# Recognition of a Clostridium XRE Family Regulator by a Minibinder

The target is an XRE family transcriptional regulator from Clostridium, possibly a single domain of the full protein.

Target sequence: MGLNKFALKNLMDERFNSSYTKLSRAIGVDVAHVYRVLAKNNTPGIKFFNGIIKWCTDNQLDYREYIFLPKPLTVVNKIAKV

The site is largely helical. Target residues Tyr20, Val31, Ala32 and Tyr35 supply nonpolar surface, Thr21 a hydroxyl group, and Lys22, Arg25, Arg36 and Lys40 positive charge. The target's loops contribute Asn17, Ser19 and Asp30.

The starting design is a helical minibinder of 73 residues that cannot be placed reliably on the target.

Starting sequence: MTLEEAKEEIERILKEGRPISDEEVDEFEEVVLKNIASEEHLDEFDRQFGNRDPFSSPSDKLRGLLEFIEKIQ

The predicted pose of the binder on its target:
Amino acid sequence: MGLNKFALKNLMDERFNSSYTKLSRAIGVDVAHVYRVLAKNNTPGIKFFNGIIKWCTDNQLDYREYIFLPKPLTVVNKIAKV
Amino acid sequence: MTLEEAKEEIERILKEGRPISDEEVDEFEEVVLKNIASEEHLDEFDRQFGNRDPFSSPSDKLRGLLEFIEKIQ
Repeated sequence: MGLNKFALKNLMDERFNSSYTKLSRAIGVDVAHVYRVLAKNNTPGIKFFNGIIKWCTDNQLDYREYIFLPKPLTVVNKIAKV
Repeated sequence: MTLEEAKEEIERILKEGRPISDEEVDEFEEVVLKNIASEEHLDEFDRQFGNRDPFSSPSDKLRGLLEFIEKIQ
């Protein structure tokens, strides 16, 4: 599972006034962690991914815009219920 | 906003003694965060401010930020 950092930076610019603070509050993650992930290319923690998924669900958006799923060689839920 | 401007504003707010919101703390944290040049200082910032302590008051957090700014200037 990986992060589409480009798409998430665009989301921040489009909906969060280019503010790490506003994005971090929206996804429930500390602003320092959000900054390190997006500006310093640190690896996101599980709380970060969970926050994105919840925010997308709450806003009726597809989290797959922001999160890369494992390749087809791994068994992936074909029903896509998440 | 520069680190010096943030330092002056934090000092003014703390001197006023008014209630401080969590959002105000987050906004100052972001200003400080964006102005950290060294990876060592960024690691230290993350250790000190990276997990929001719900028992620490907003004013205590701003005092911590003020001390941090003074250290990294």

All structures and outcomes described here are computed predictions, and none comes from an experiment. Each round mutates the best design so far, called the incumbent, and compares the variant with it.

## Round 1: L42R

Owing to L42R, the complex is predicted to weaken. The mutation replaces a nonpolar leucine in the binder's third helix with a longer, positively charged arginine. Neither design has a dependable position on the target, so contacts cannot explain the loss. Leu42 stays.

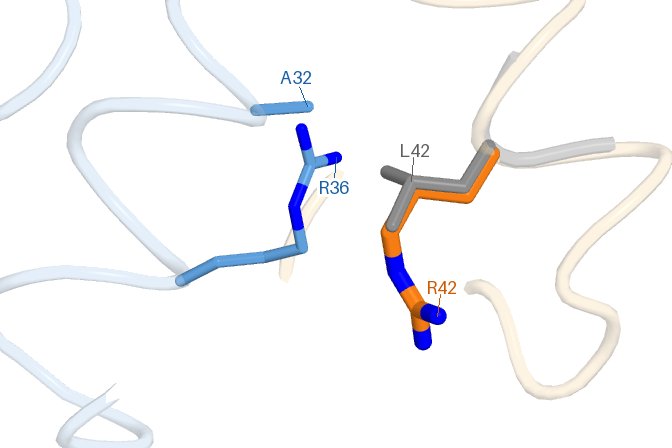
L42R near target Ala32 and Arg36, with the old binder laid onto the new pose, the old side chain in gray, the new one in orange and target residues in blue. Only one of the repeated predictions is pictured each time, with dashes for its possible hydrogen bonds; the text counts only contacts that most of the models share.

## Round 2: E11K

Variant E11K, modelled against the target, shows essentially no change in affinity. It reverses a charge in the binder's first helix, and the binding geometry is as uncertain afterward as before. The starting design remains the incumbent.

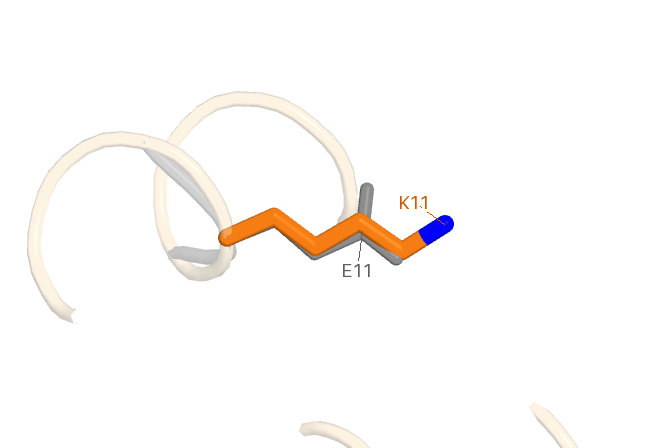
E11K, with no target residue close enough to be drawn.

## Round 3: E30D

The E30D variant is expected to bind more strongly than the incumbent. With glutamate at this position in the binder's second helix, the complex has no settled arrangement, but with aspartate one emerges. Binder Asp30 rests against target Ser19, forms hydrogen bonds with Ser19 and Thr21, and accepts others from the backbone of Tyr20 and Thr21.

Aspartate keeps the charge of glutamate but is one methylene shorter. A plausible reading is that it holds the carboxylate at a suitable distance from these hydroxyl and amide groups, with less flexibility to lose on binding. E30D is carried forward.

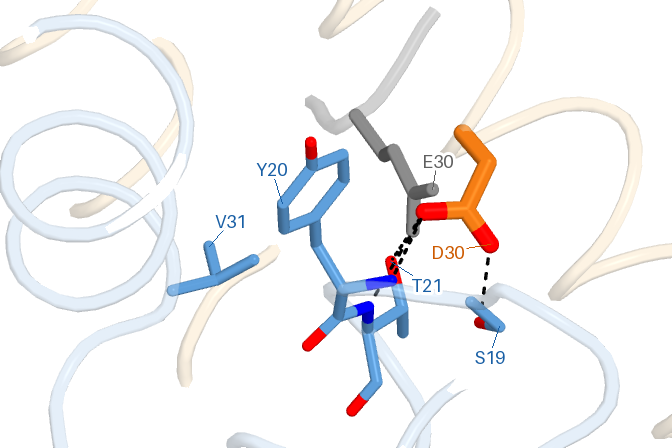
E30D with target Ser19, Tyr20, Thr21 and Val31.

## Round 4: E39R

With E39R, the modelled complex weakens. Glu39, in the binder's third helix, forms salt bridges with target Arg36 and Lys40, and its backbone also hydrogen bonds to Arg36. The arginine variant can no longer be placed with confidence, probably because the mutation turns attraction to this basic patch into repulsion. Glu39 is retained.

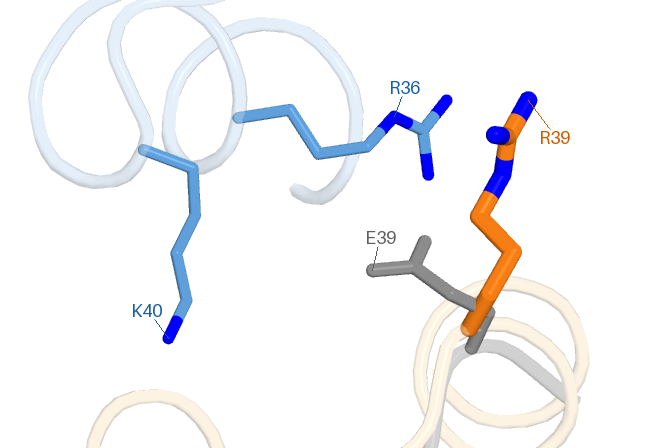
E39R with target Arg36 and Lys40.

## Round 5: K34I

Assessed against the target, variant K34I gives a predicted gain in affinity. Lys34, in the binder's second helix, lies against target Tyr20. Isoleucine keeps that contact and extends it to target Tyr35, with which its backbone also forms a hydrogen bond.

A compact, branched hydrocarbon likely suits these aromatic rings better than a flexible chain whose charged tip needs water. The incumbent becomes E30D+K34I.

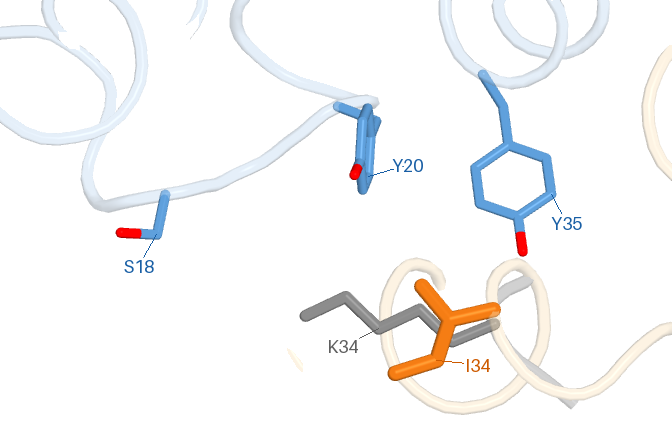
K34I with target Ser18, Tyr20 and Tyr35.

## Round 6: R52M

The R52M variant is predicted to bind on par with the incumbent. Arg52, in a binder loop, leans on target Arg25, bringing like charges together. Methionine removes that pairing but only grazes Arg25, while elsewhere binder Glu23 gains a hydrogen bond to target Asn17.

Reduced packing may offset these benefits, or the position may simply contribute little. The mutation is not kept.

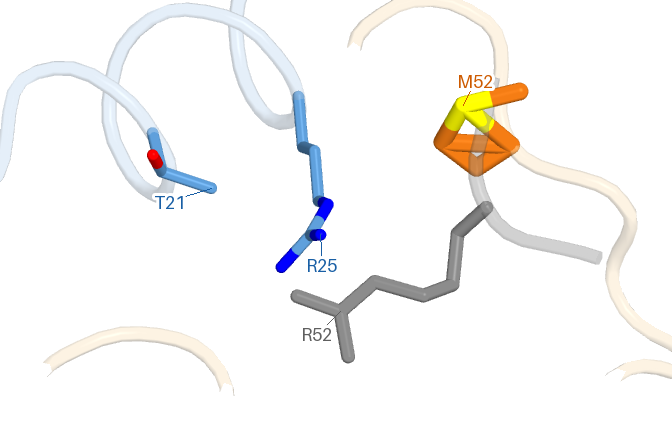
R52M with target Thr21 and Arg25.

## Round 7: I34Y

Owing to I34Y, the complex is predicted to weaken greatly. Binder Ile34 nestles against target Tyr20 and Tyr35, whereas tyrosine in its place leaves the binder without a reliable orientation. Aromatic rings can stack favorably, but they need room and a suitable angle. The long, rigid side chain probably does not fit where isoleucine does, and Ile34 stays.

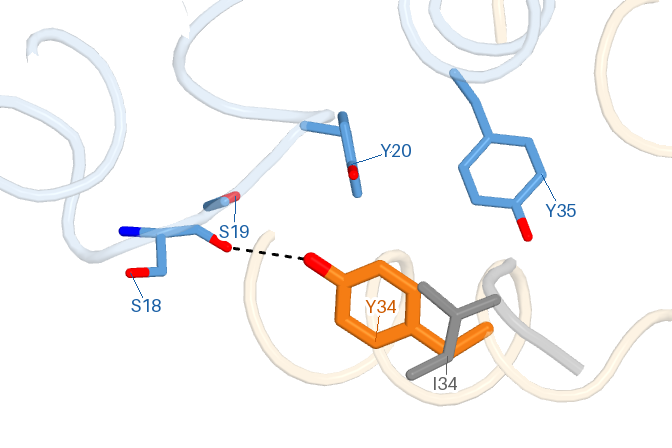
I34Y with target Ser18, Ser19, Tyr20 and Tyr35.

## Round 8: F49W

Variant F49W shows a computed loss in affinity. Phe49, in the binder's third helix, only brushes target Arg25, and tryptophan makes no consistent contact with the target. Its neighbors are affected too: binder Phe45 loses its packing against target Val31, and binder Asp46 loses its hydrogen bonds to the backbone of target Val31 and Ala32.

The larger ring may therefore act indirectly, disturbing how this part of the helix meets the target. The incumbent is unchanged.

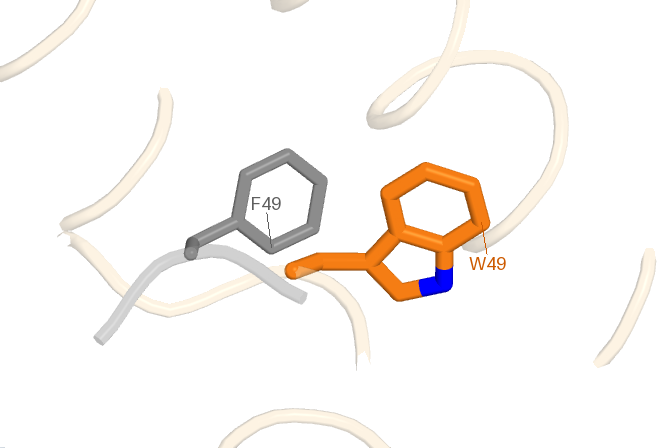
F49W, with no target residue near enough to appear.

## Round 9: D46N

The D46N variant is expected to bind about as well as the incumbent. Asp46, in the binder's third helix, sits against target Asp30 and Ala32 and hydrogen bonds to the backbone of target Val31 and Ala32. This puts its negative charge close to that of target Asp30.

Asparagine, nearly identical in size, preserves the contacts without the charge. Relieving the repulsion is apparently not enough by itself to improve the design, and the mutation is set aside.

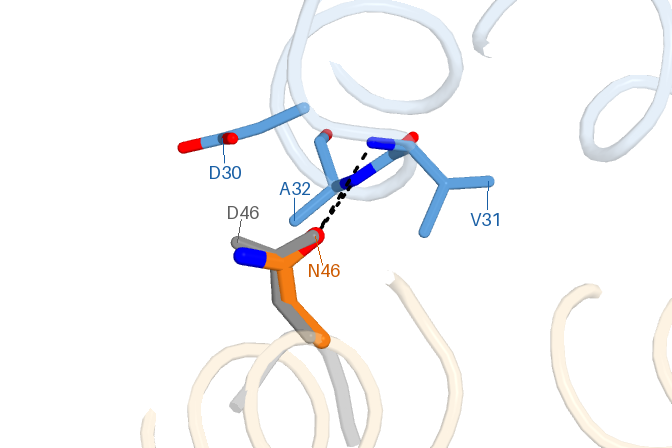
D46N with target Asp30, Val31 and Ala32.

## Round 10: L33F

With L33F, the modelled complex weakens sharply. Leu33, in the binder's second helix, shares target Tyr20 and Tyr35 with its neighbor Ile34. Once it becomes phenylalanine, no trustworthy arrangement of the complex is found. Both side chains are hydrophobic, so the likely difficulty is the size and flat shape of the ring. Leu33 is retained.

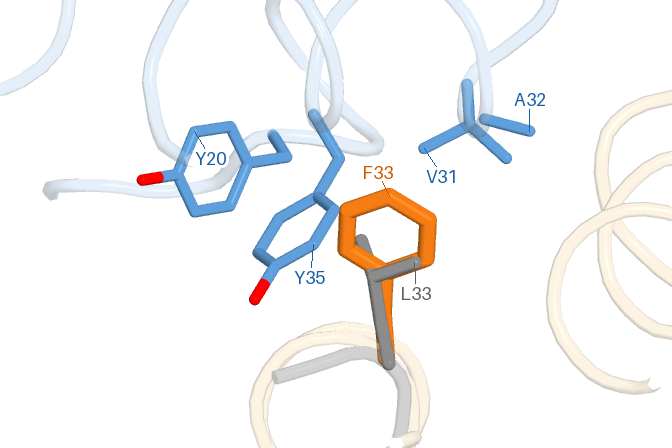
L33F with target Tyr20, Val31, Ala32 and Tyr35.

## Round 11: R52H

Variant R52H, modelled against the target, shows no appreciable change in affinity. Histidine at this binder loop position maintains the packing against target Arg25 and, being mostly neutral, avoids the like-charge pairing of arginine. Together with the methionine result, this suggests that the repulsion costs little and that the position is tolerant. The incumbent keeps Arg52.

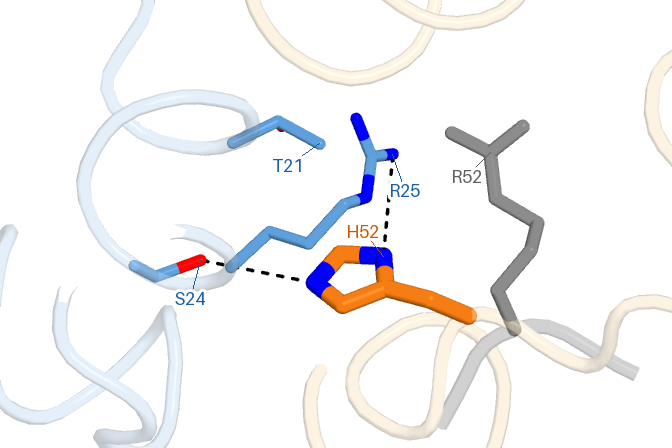
R52H with target Thr21, Ser24 and Arg25.

## Round 12: D46Q

The D46Q variant is predicted to bind far more strongly than the incumbent. Like the aspartate it replaces, binder Gln46 lies against target Asp30 and Ala32 and hydrogen bonds to the backbone of Val31 and Ala32. In addition, the charge conflict with target Asp30 gives way to a hydrogen bond.

The comparison with asparagine is instructive. Both side chains end in a neutral amide that can donate and accept hydrogen bonds, but glutamine is one methylene longer. That reach probably lets it donate to the target carboxylate while still accepting from the backbone. The incumbent becomes E30D+K34I+D46Q.

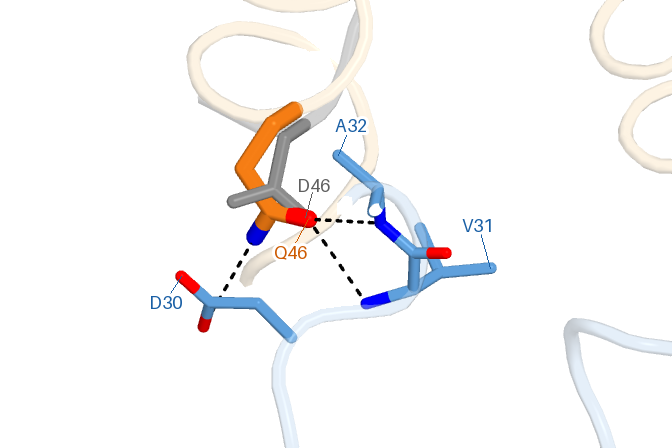
D46Q with target Asp30, Val31 and Ala32.

## Round 13: L33F

Owing to L33F, now made alongside Gln46, the complex is again predicted to weaken greatly. Binder Leu33 contacts target Tyr20 and Tyr35, and the phenylalanine variant once more has no dependable placement. The improvement in the third helix does not rescue it, which supports a local problem of fit. Leu33 stays.

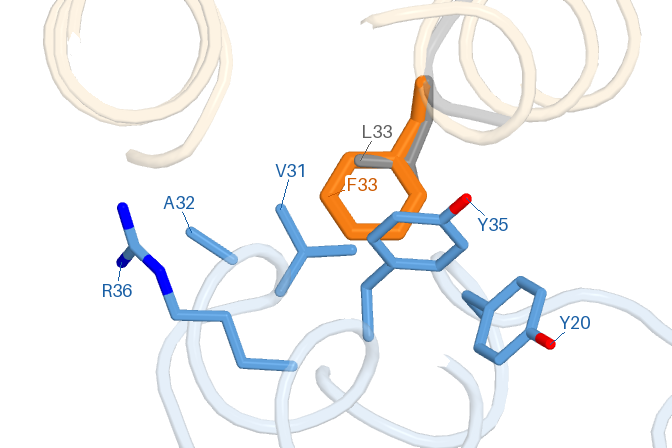
L33F, with the variant laid onto the earlier design's pose, beside target Tyr20, Val31, Ala32, Tyr35 and Arg36.

## Round 14: F49L

Variant F49L gives a computed gain in affinity. In the incumbent, binder Phe49 has no persistent contact with the target, and leucine makes only a glancing one with target Val31. Meanwhile, binder Arg52 is no longer close in charge to target Arg25, but the backbone hydrogen bond from binder Ile34 to target Tyr35 disappears, as does the packing of binder Phe45 against target Val31.

These mixed changes do not clearly explain the gain. The order of leucine above phenylalanine above tryptophan suggests that less bulk here helps the helix settle. F49L is carried forward.

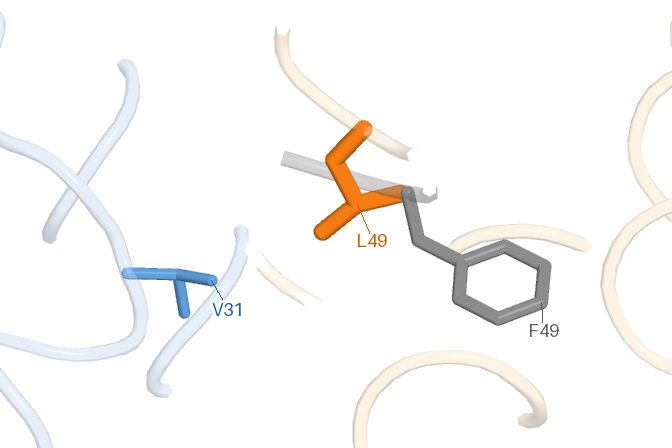
F49L with target Val31.

## Round 15: L42F

The L42F variant is expected to bind far more weakly than the incumbent. Binder Leu42 fits against target Ala32 and Arg36, and with phenylalanine the binding geometry becomes uncertain. The ring may be too bulky for this close approach. Arginine also fared worse here in the starting design, consistent with a preference for a nonpolar side chain of moderate size. Leu42 is retained.

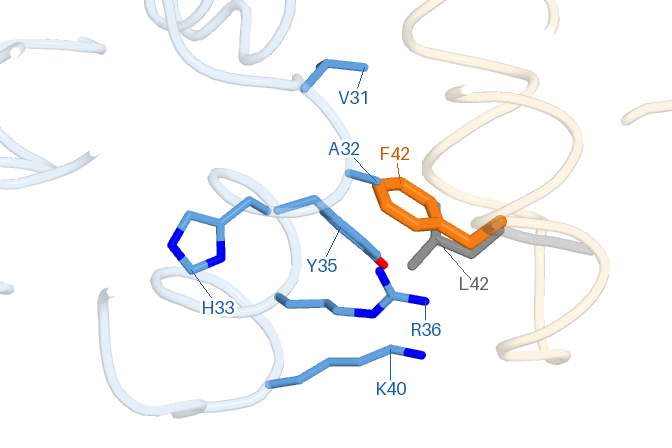
L42F, with the variant laid onto the earlier design's pose, beside target Val31, Ala32, His33, Tyr35, Arg36 and Lys40.

## Round 16: A37R

With A37R, the complex is predicted to hold about as well as before. Ala37, in a binder loop, has only marginal contact with target Lys40, and arginine finds no steady partner on the target. The longer side chain may simply extend into solvent. The mutation is not adopted.

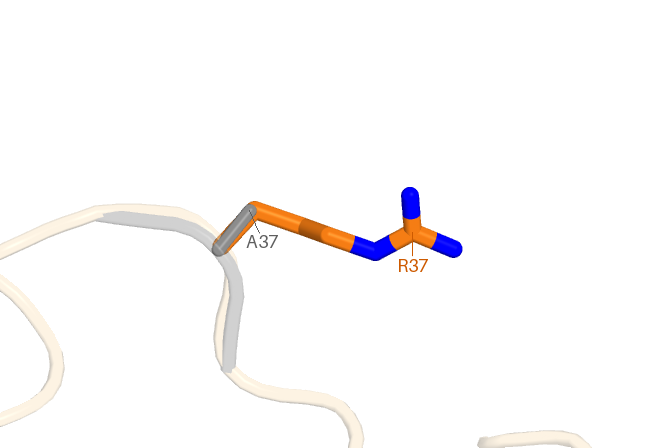
A37R, with no target residue close enough to be shown.

## The resulting design

The best design overall is E30D+K34I+D46Q+F49L. It is predicted to bind far better than the starting design, and its interface is modelled with confidence.

Final sequence: MTLEEAKEEIERILKEGRPISDEEVDEFEDVVLINIASEEHLDEFQRQLGNRDPFSSPSDKLRGLLEFIEKIQ

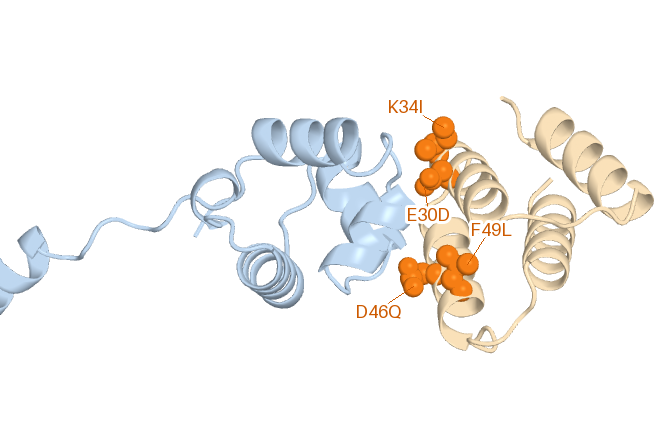
The whole final complex, with the target in pale blue, the binder in pale orange and the side chains of E30D+K34I+D46Q+F49L as orange spheres.

## What this target wants from a binder

The predictions favor an interface carried by the binder's second and third helices, with aliphatic side chains making the nonpolar contacts. Binder Leu33 and Ile34 meet target Tyr20 and Tyr35, while binder Leu42 meets target Ala32 and Arg36. Leucine is also preferred at binder position 49, although it makes little direct contact.

At the polar positions, length appears to matter as much as the functional group. Binder position 30 favors the short aspartate, which engages target Ser19, Tyr20 and Thr21. Position 46 favors the longer glutamine, which links target Asp30 with the backbone of Val31 and Ala32.

Acidic binder residues complement the target's positive charges: Glu23 pairs with target Lys22 and hydrogen bonds to Asn17, Asp26 pairs with target Arg25, Glu39 with target Arg36 and Lys40, and Asp43 with target Arg36. Of these, only Glu39 is tested by mutation.

The predictions disfavor the aromatic replacements tried at binder positions 33, 34 and 42, tryptophan at 49, and arginine at 39 or 42. The mutations tried at binder positions 11, 37 and 52 make little difference to predicted binding.